Substitutions in an antibody Fv against a DUF6894 domain

A phenylalanine on a loop, flanked by a glycine and an aspartate, was the most distinctive residue of this site on a DUF6894 domain-containing protein from Methylobacteriaceae. All structures and binding effects described here were computed rather than measured, and they may be mistaken.

Target sequence: MDNGDRGVMTMPQERCHFHCTDGFDVVFDLQGRTVTEEEVRPACASVAADLMQGCAAPVDWSAWIVDVHDAYGQHVMTFGFDEIANEVDIRPALAA

Starting Fv: VH: QVQLVQSGAEVKKPGSSVKVSCKASGGTHGIIIIHWVRQAPGQGLEYLGYIILPLGTTNYNEKFKGRVTITADKSTSTAYMELSSLRSEDTAVYYCARGKVDRPYSTLAYWGQGTMVTVSS VL: DVVMTQSPLSLPVTLGQPASISCRSSQSLGGSFLGNSLTWFQQRPGQSPRRLIYKVSNRDSGVPDRFSGSGSGTDFTLKISRVEAEDVGVYYCMQSLQNPATFGQGTKLEIK

Modelled complex:
């Protein structure tokens, strides 16, 4: 993983799993998706938005997070559903 | 089989702190949520908070925010609950509990044996 | 906080007779695919709580089929079709849809 100061770069990709939870329910992302480090937060926003859109009833999403771990179970990121407003809109990567 | 084994009983003075451990064995992969619940003698159950493993995210009942701290050690599969500024009203059995990782996931499926914490002068 | 109100708080029952415990939430627990986050626990004397039923009506492994749960929205019921001596204890409902999770006051079931 590089900080971008080198002349020749390949962006490393890892399979990550984007589970959603409020501490009591868990919506699993068993298949996961392959992402670069920069793609992790946008992917969280996309996963959260999809869950909220898929739920027709009013739900209090304030306690909901996306828990991201890699293929080995190591923690990568925690993303609050309330963070969606801070992210760039999710692009075609949702179709991947 | 999933087992949750808690640390032994403690007697504490008012104003001190207590740290209760909960070691999980027979676990599953991925997300594990450990909950803490207490029960004062002769009374009902009261929810304290949870920690989500492996990420370490916590959430606390507002009633206890500022006094309760939940932590974990992933290498030993052990969660901890620390309660500070103890009062006589904190005398209770403290339980840890864990969800069942299945399709679907379900909460508070497995319970520890409980840890009696007595706060007396 | 969502208040969970159980009724009755004390329930003396003759062996072999049915028992019914009501749990009412101050706010609806239904209305989504995540809805009805209502769990029933049994606590036998001197023991840790034991989960009986999750998501309103799903019986845990090893729980006898004489236990059943039902309800929706704000009104939930735990039924025991034929009470046995081993059923003595305190029964709690819990909601986990809204933080913090909250329990009912408990219903003490006794053999009379």

Numbering runs sequentially along each chain, and antibody residues are marked VH or VL. In the starting model, which served as the first lead, target Phe24 was surrounded by VH His35, Tyr47, Tyr50, Tyr105, Thr107 and Leu108, together with VL Ser96 and Ala101. Beside this pocket, VL Lys55 paired with target Asp25. CDR-H1 and CDR-H2 reached a second patch around target Asp67, His75 and Thr78, while CDR-L1 met target Trp61 and Trp64.

Candidate 1. For VH Ile31 to Thr with VH Thr107 to Pro, the predicted outcome was a loss of affinity. In CDR-H1, isoleucine had rested against target Asp67, whereas threonine hydrogen-bonded to Asp67 and Thr78. In CDR-H3, proline kept the contact with target Phe24. However, the Fv shifted: VH Tyr50 left target Gly23, and VH Leu55 traded target Asp67 and His75 for Thr78. The new hydrogen bonds apparently did not repay the rearrangement, although neither substitution could be blamed alone.

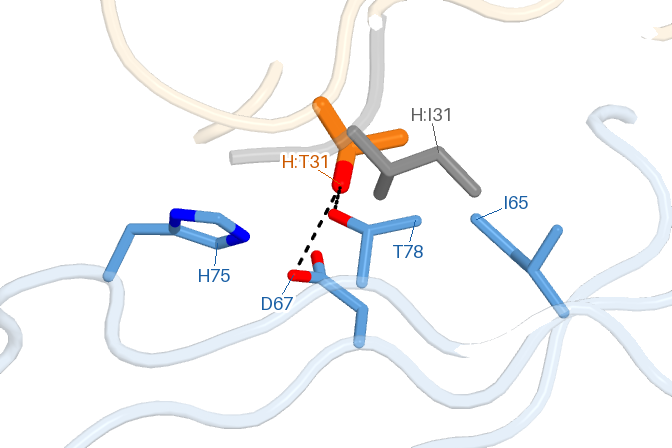
VH Ile31 to Thr near target Ile65, Asp67, His75 and Thr78, with the old binder laid onto the new pose, the old side chain gray, the new one orange and target residues blue. These views use one predicted model apiece and draw its polar contacts as dashes; some don't hold up in repeat predictions, and the text doesn't count them.

Candidate 2. When VL Ser96 to Gly was applied to the current lead, binding was expected to fall sharply. This CDR-L3 serine had lain against target Phe24, and without it the Fv could not be placed reliably. Glycine removes the side chain and frees the backbone, so it may have both opened and loosened one wall of the pocket.

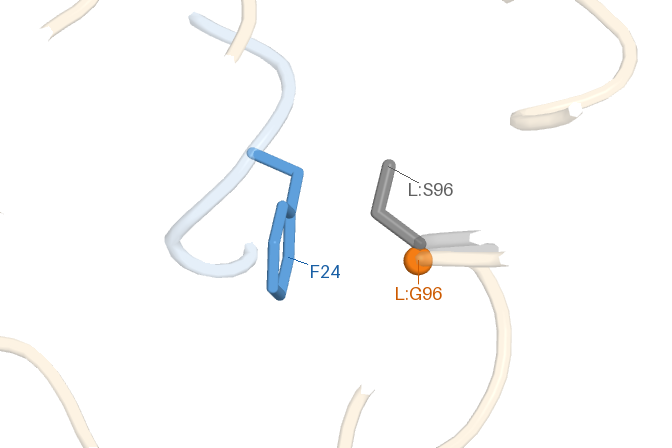
VL Ser96 to Gly beside target Phe24.

Candidate 3. VH Ile33 to Met was evaluated for its effect on binding, and the prediction was strongly unfavorable. The CDR-H1 isoleucine had packed against target Gly23, and the variant gave no dependable complex. A target glycine lets a partner approach its backbone closely, which may suit a compact, branched side chain better than a long, flexible one.

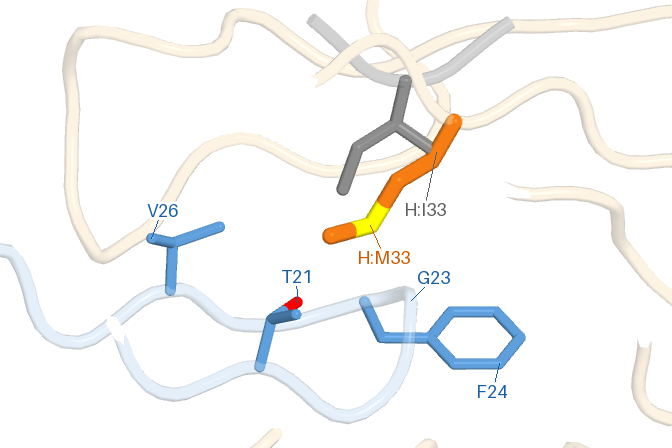
VH Ile33 to Met among target Thr21, Gly23, Phe24 and Val26.

Candidate 4. In the VL Lys55 to Asp variant, modelled binding was far weaker than in the current lead. The CDR-L2 lysine had formed a salt bridge with target Asp25. No convincing arrangement emerged for the variant, probably because the substitution removed that attraction and brought two negative charges together.

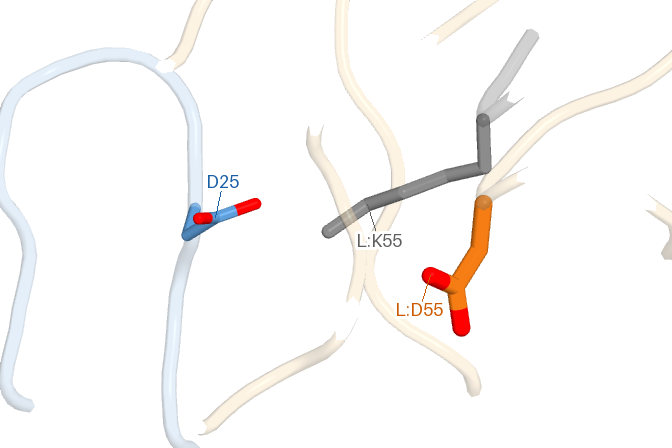
VL Lys55 to Asp beside target Asp25.

Candidate 5. For VH Leu55 to Tyr with VL Asn99 to His, the prediction was reduced affinity. The CDR-H2 leucine had leaned on target Asp67 and His75, while the CDR-L3 asparagine had only grazed target Phe24 and Ala63. Either new ring might have crowded the interface, but the complex was too uncertain to show this.

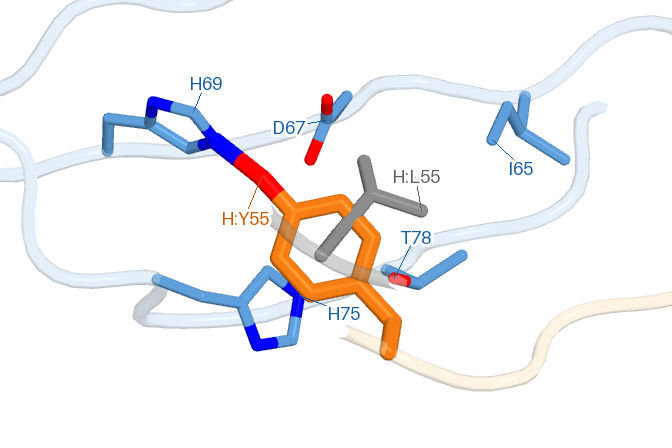
VH Leu55 to Tyr near target Ile65, Asp67, His69, His75 and Thr78.

Candidate 6. With VH Tyr50 to Ala and VL Gly31 to Ile applied, binding was expected to drop steeply. The CDR-H2 tyrosine had hydrogen-bonded to the backbone of target Asp22 and covered Gly23 and Phe24. The CDR-L1 glycine had just brushed target Ala57. The variant had no well-defined binding position. Losing an aromatic pocket wall was a plausible cause, though the added bulk in CDR-L1 could also have contributed.

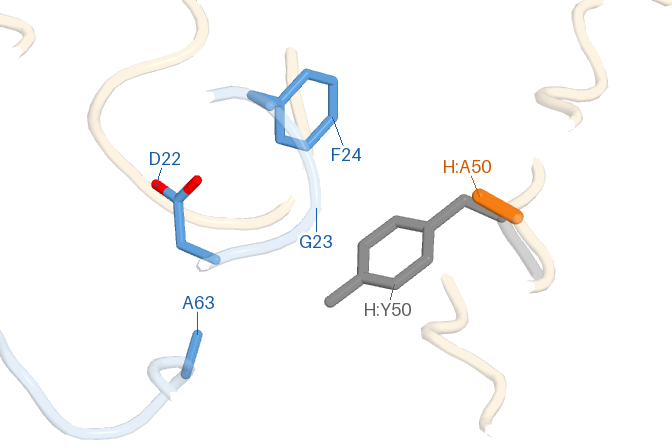
VH Tyr50 to Ala near target Asp22, Gly23, Phe24 and Ala63, with the variant laid onto the earlier design's pose.

Candidate 7. VL Leu97 to Gln was assessed, and its computed effect on binding was neutral. The CDR-L3 leucine had scarcely reached target Asp22, and glutamine made no lasting contact. In CDR-L1, VL Phe33 picked up target Val27, Trp61 and Trp64, while VL Leu34 left Trp61. The substituted position seemed peripheral enough to accept a polar residue, and the starting Fv remained the current lead.

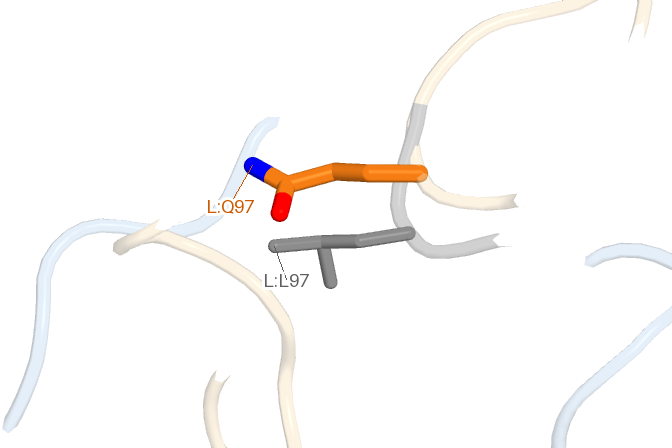
VL Leu97 to Gln, with no target residue close enough to be drawn.

Candidate 8. In the VH Leu55 to Ile variant, predicted binding was stronger than in the current lead. Leucine had touched both target Asp67 and His75, whereas isoleucine kept only His75. Moving a nonpolar group away from a carboxylate may have helped, but the contacts alone did not explain the gain. This candidate became the current lead.

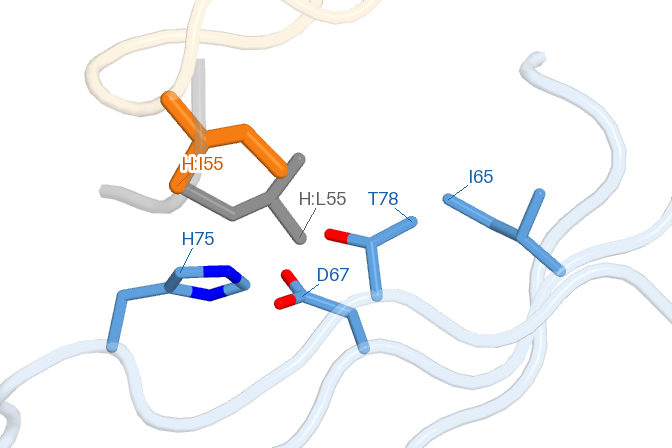
VH Leu55 to Ile near target Ile65, Asp67, His75 and Thr78.

Candidate 9. For VH Arg103 to Glu with VL Ser96 to Gly, the predicted outcome was a large loss of affinity. The CDR-H3 arginine had packed against target Leu30 and the serine against target Phe24, and no trustworthy complex remained. Glutamate might be unwelcome near such an aspartate-rich site, but the glycine substitution had already been very costly alone, so the charge reversal could not be judged.

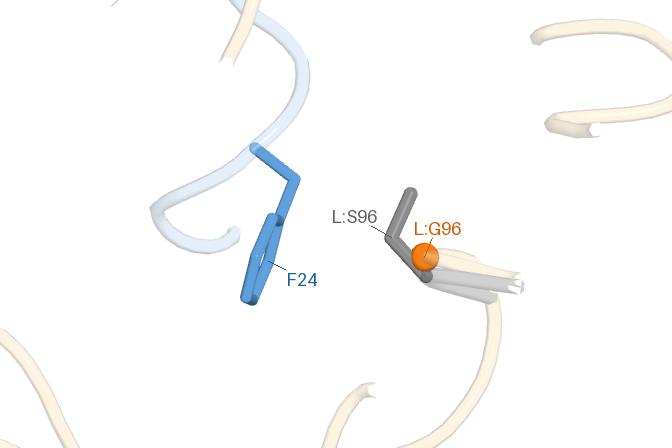
VL Ser96 to Gly beside target Phe24, with the variant laid onto the earlier design's pose.

Candidate 10. When VH Thr107 to Ala and VL Ser96 to Gly were applied, binding was expected to go down. Alanine still met target Phe24, as threonine had, but glycine only skimmed target Asp22 and Phe24. New contacts from VL Met94 to target Phe24 and from VH Ile55 to target Asp67 did not make up the difference. The glycine was again the likelier liability.

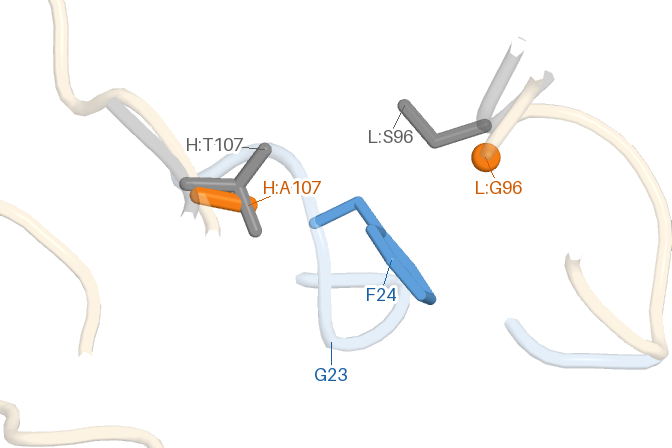
VH Thr107 to Ala and VL Ser96 to Gly around target Gly23 and Phe24.

Candidate 11. VH Asp102 to Glu was evaluated together with VL Ser96 to Gly, and the binding prediction was strongly unfavorable. The CDR-H3 aspartate had made only glancing contact with target Phe28, and glutamate preserved its charge. The variant could not be positioned with confidence, so the loss of serine beside target Phe24 remained a suspected cause.

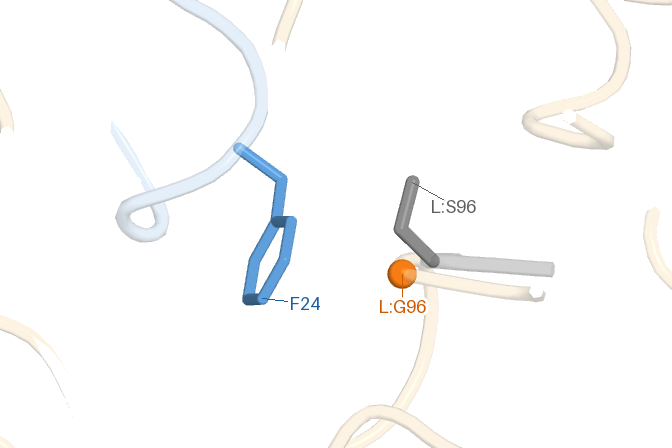
VL Ser96 to Gly next to target Phe24.

Candidate 12. In the variant with VH Ile55 to Ser and VL Ser32 to Trp, modelled binding was stronger than in the current lead. VH Ser55 kept the contact with target His75 and added a hydrogen bond to Asp67, a natural pairing of hydroxyl and carboxylate. In CDR-L1, where serine had hardly reached target Cys55, tryptophan covered Cys55, Val59 and Trp64. VH Pro54 also met target His75, and VH Ile31 moved from target Val26 to Asp67. Either substitution could have supplied the gain, and both were carried forward.

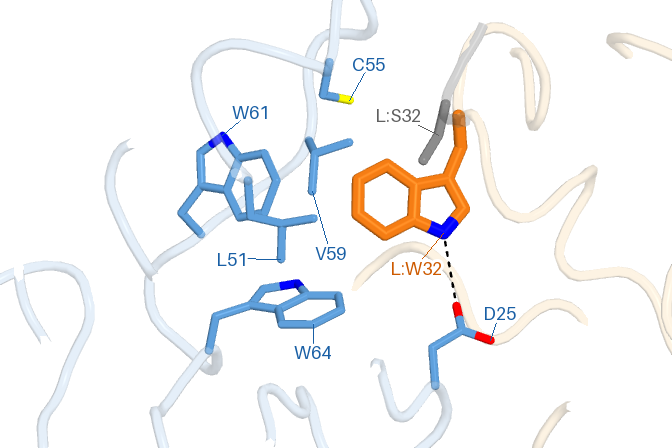
VL Ser32 to Trp among target Asp25, Leu51, Cys55, Val59, Trp61 and Trp64.

Candidate 13. For VH Thr107 to Ala with VL Trp32 to Ser, the predicted outcome was a gain of affinity. Alanine maintained the packing against target Phe24. The restored serine gave up the tryptophan's broad contacts and only grazed target Val59, but VL Gly31 gained a backbone-to-backbone hydrogen bond with target Asp60, and VL Phe33 gained target Asp25 and Val27. Smaller side chains may have let the loops settle more closely, although their separate effects were unknown. This candidate became the current lead.

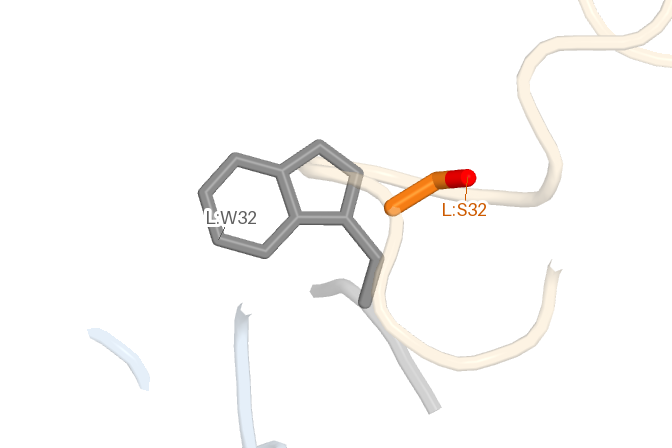
VL Trp32 to Ser, with the old binder laid onto the new pose and no target residue close enough to be drawn.

Candidate 14. With VL Asn99 to Leu applied, binding was expected to stay about level. Leucine turned a marginal contact with target Phe24 into real packing, but VH Tyr50 lost its hydrogen bond to the backbone of target Asp22. The two effects may have cancelled, and the substitution was not kept.

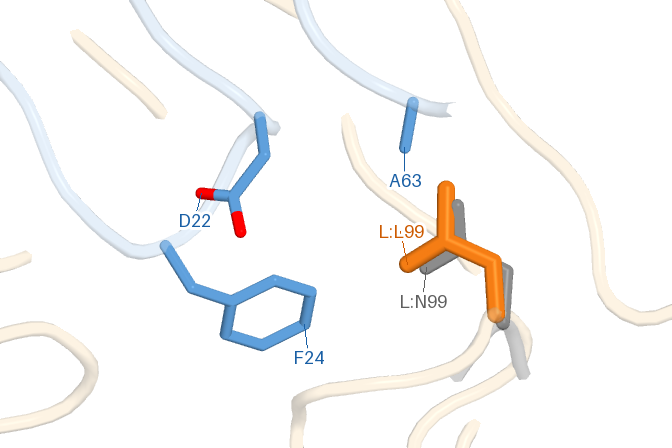
VL Asn99 to Leu near target Asp22, Phe24 and Ala63.

Candidate 15. VH His29 to Phe and VH Ser55 to Leu were assessed together, and their computed effect on binding was strongly unfavorable. The CDR-H1 histidine had rested on target Phe28 and Leu30, whereas phenylalanine found no stable partner. Leucine touched target Asp67 and His75 but could not supply serine's hydrogen bond. Elsewhere, VH Tyr50 lost its bond to target Asp22, while VL Gln98 gained one to target Asp60. Both substitutions removed interactions, so both may have contributed, and neither was kept.

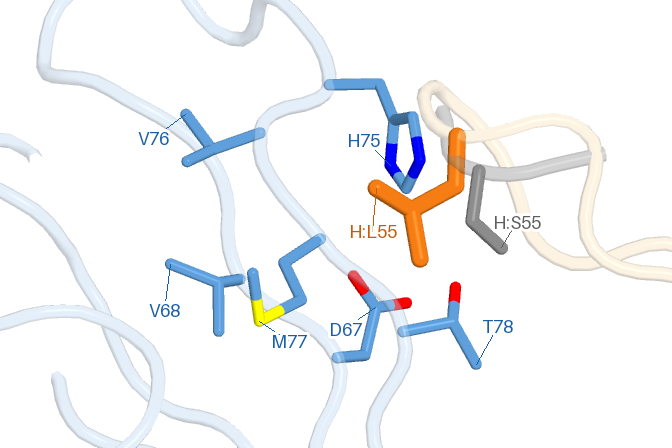
VH Ser55 to Leu near target Asp67, His75 and Thr78.

Candidate 16. In the variant with VH Ser55 to Pro and VH Ala107 to Leu, predicted binding was far weaker than in the current lead. Proline stayed against target His75 but lacked the hydrogen bond to Asp67. Leucine still met target Phe24, yet VH Tyr105 lost target Phe24 and Asp25, and VH His29 lost target Phe28. The larger residue may have displaced its pocket neighbors, though its effect could not be separated from the proline's.

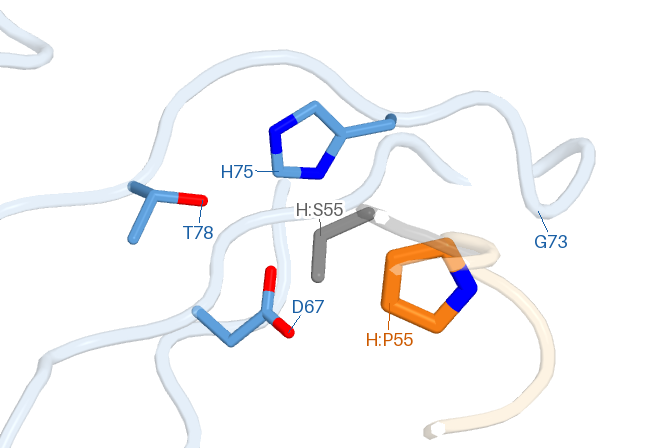
VH Ser55 to Pro near target Asp67, Gly73, His75 and Thr78.

Candidate 13 was the best design overall and was predicted to bind far better than the start. It differed by only VH Leu55 to Ser and VH Thr107 to Ala.

Final Fv: VH: QVQLVQSGAEVKKPGSSVKVSCKASGGTHGIIIIHWVRQAPGQGLEYLGYIILPSGTTNYNEKFKGRVTITADKSTSTAYMELSSLRSEDTAVYYCARGKVDRPYSALAYWGQGTMVTVSS VL: DVVMTQSPLSLPVTLGQPASISCRSSQSLGGSFLGNSLTWFQQRPGQSPRRLIYKVSNRDSGVPDRFSGSGSGTDFTLKISRVEAEDVGVYYCMQSLQNPATFGQGTKLEIK

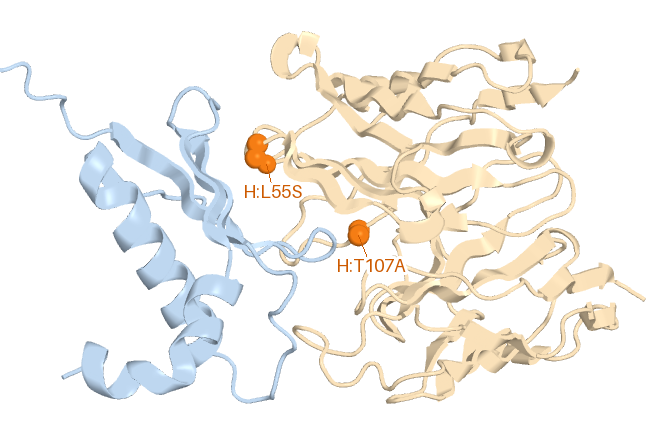
The whole final complex, with the target pale blue, the binder pale orange and the side chains that differ from the start as orange spheres.

The predictions favored a close-fitting pocket around target Gly23 and Phe24. Its walls combined the rings of VH His35, Tyr47, Tyr50 and Tyr105 with aliphatic VH Ile33 and Leu108 and small VH Ala107, VL Ser96 and VL Ala101. Outside it, they favored a positive charge at VL 55 facing target Asp25, and the best designs placed a small hydrogen-bond donor at VH 55 facing target Asp67. VH His29 and Ile31 covered target Phe28, while VL Phe33 lay on the hydrophobic patch around target Trp61 and Trp64.

The clearest things to avoid were glycine at VL 96, methionine at VH 33 and aspartate at VL 55. Proline or leucine at VH 107 and alanine at VH 50 also fared poorly, though only tested in pairs. Added bulk or extra hydrogen bonds did not guarantee better predicted binding, so each substitution is best judged together with what its neighbors gain or lose.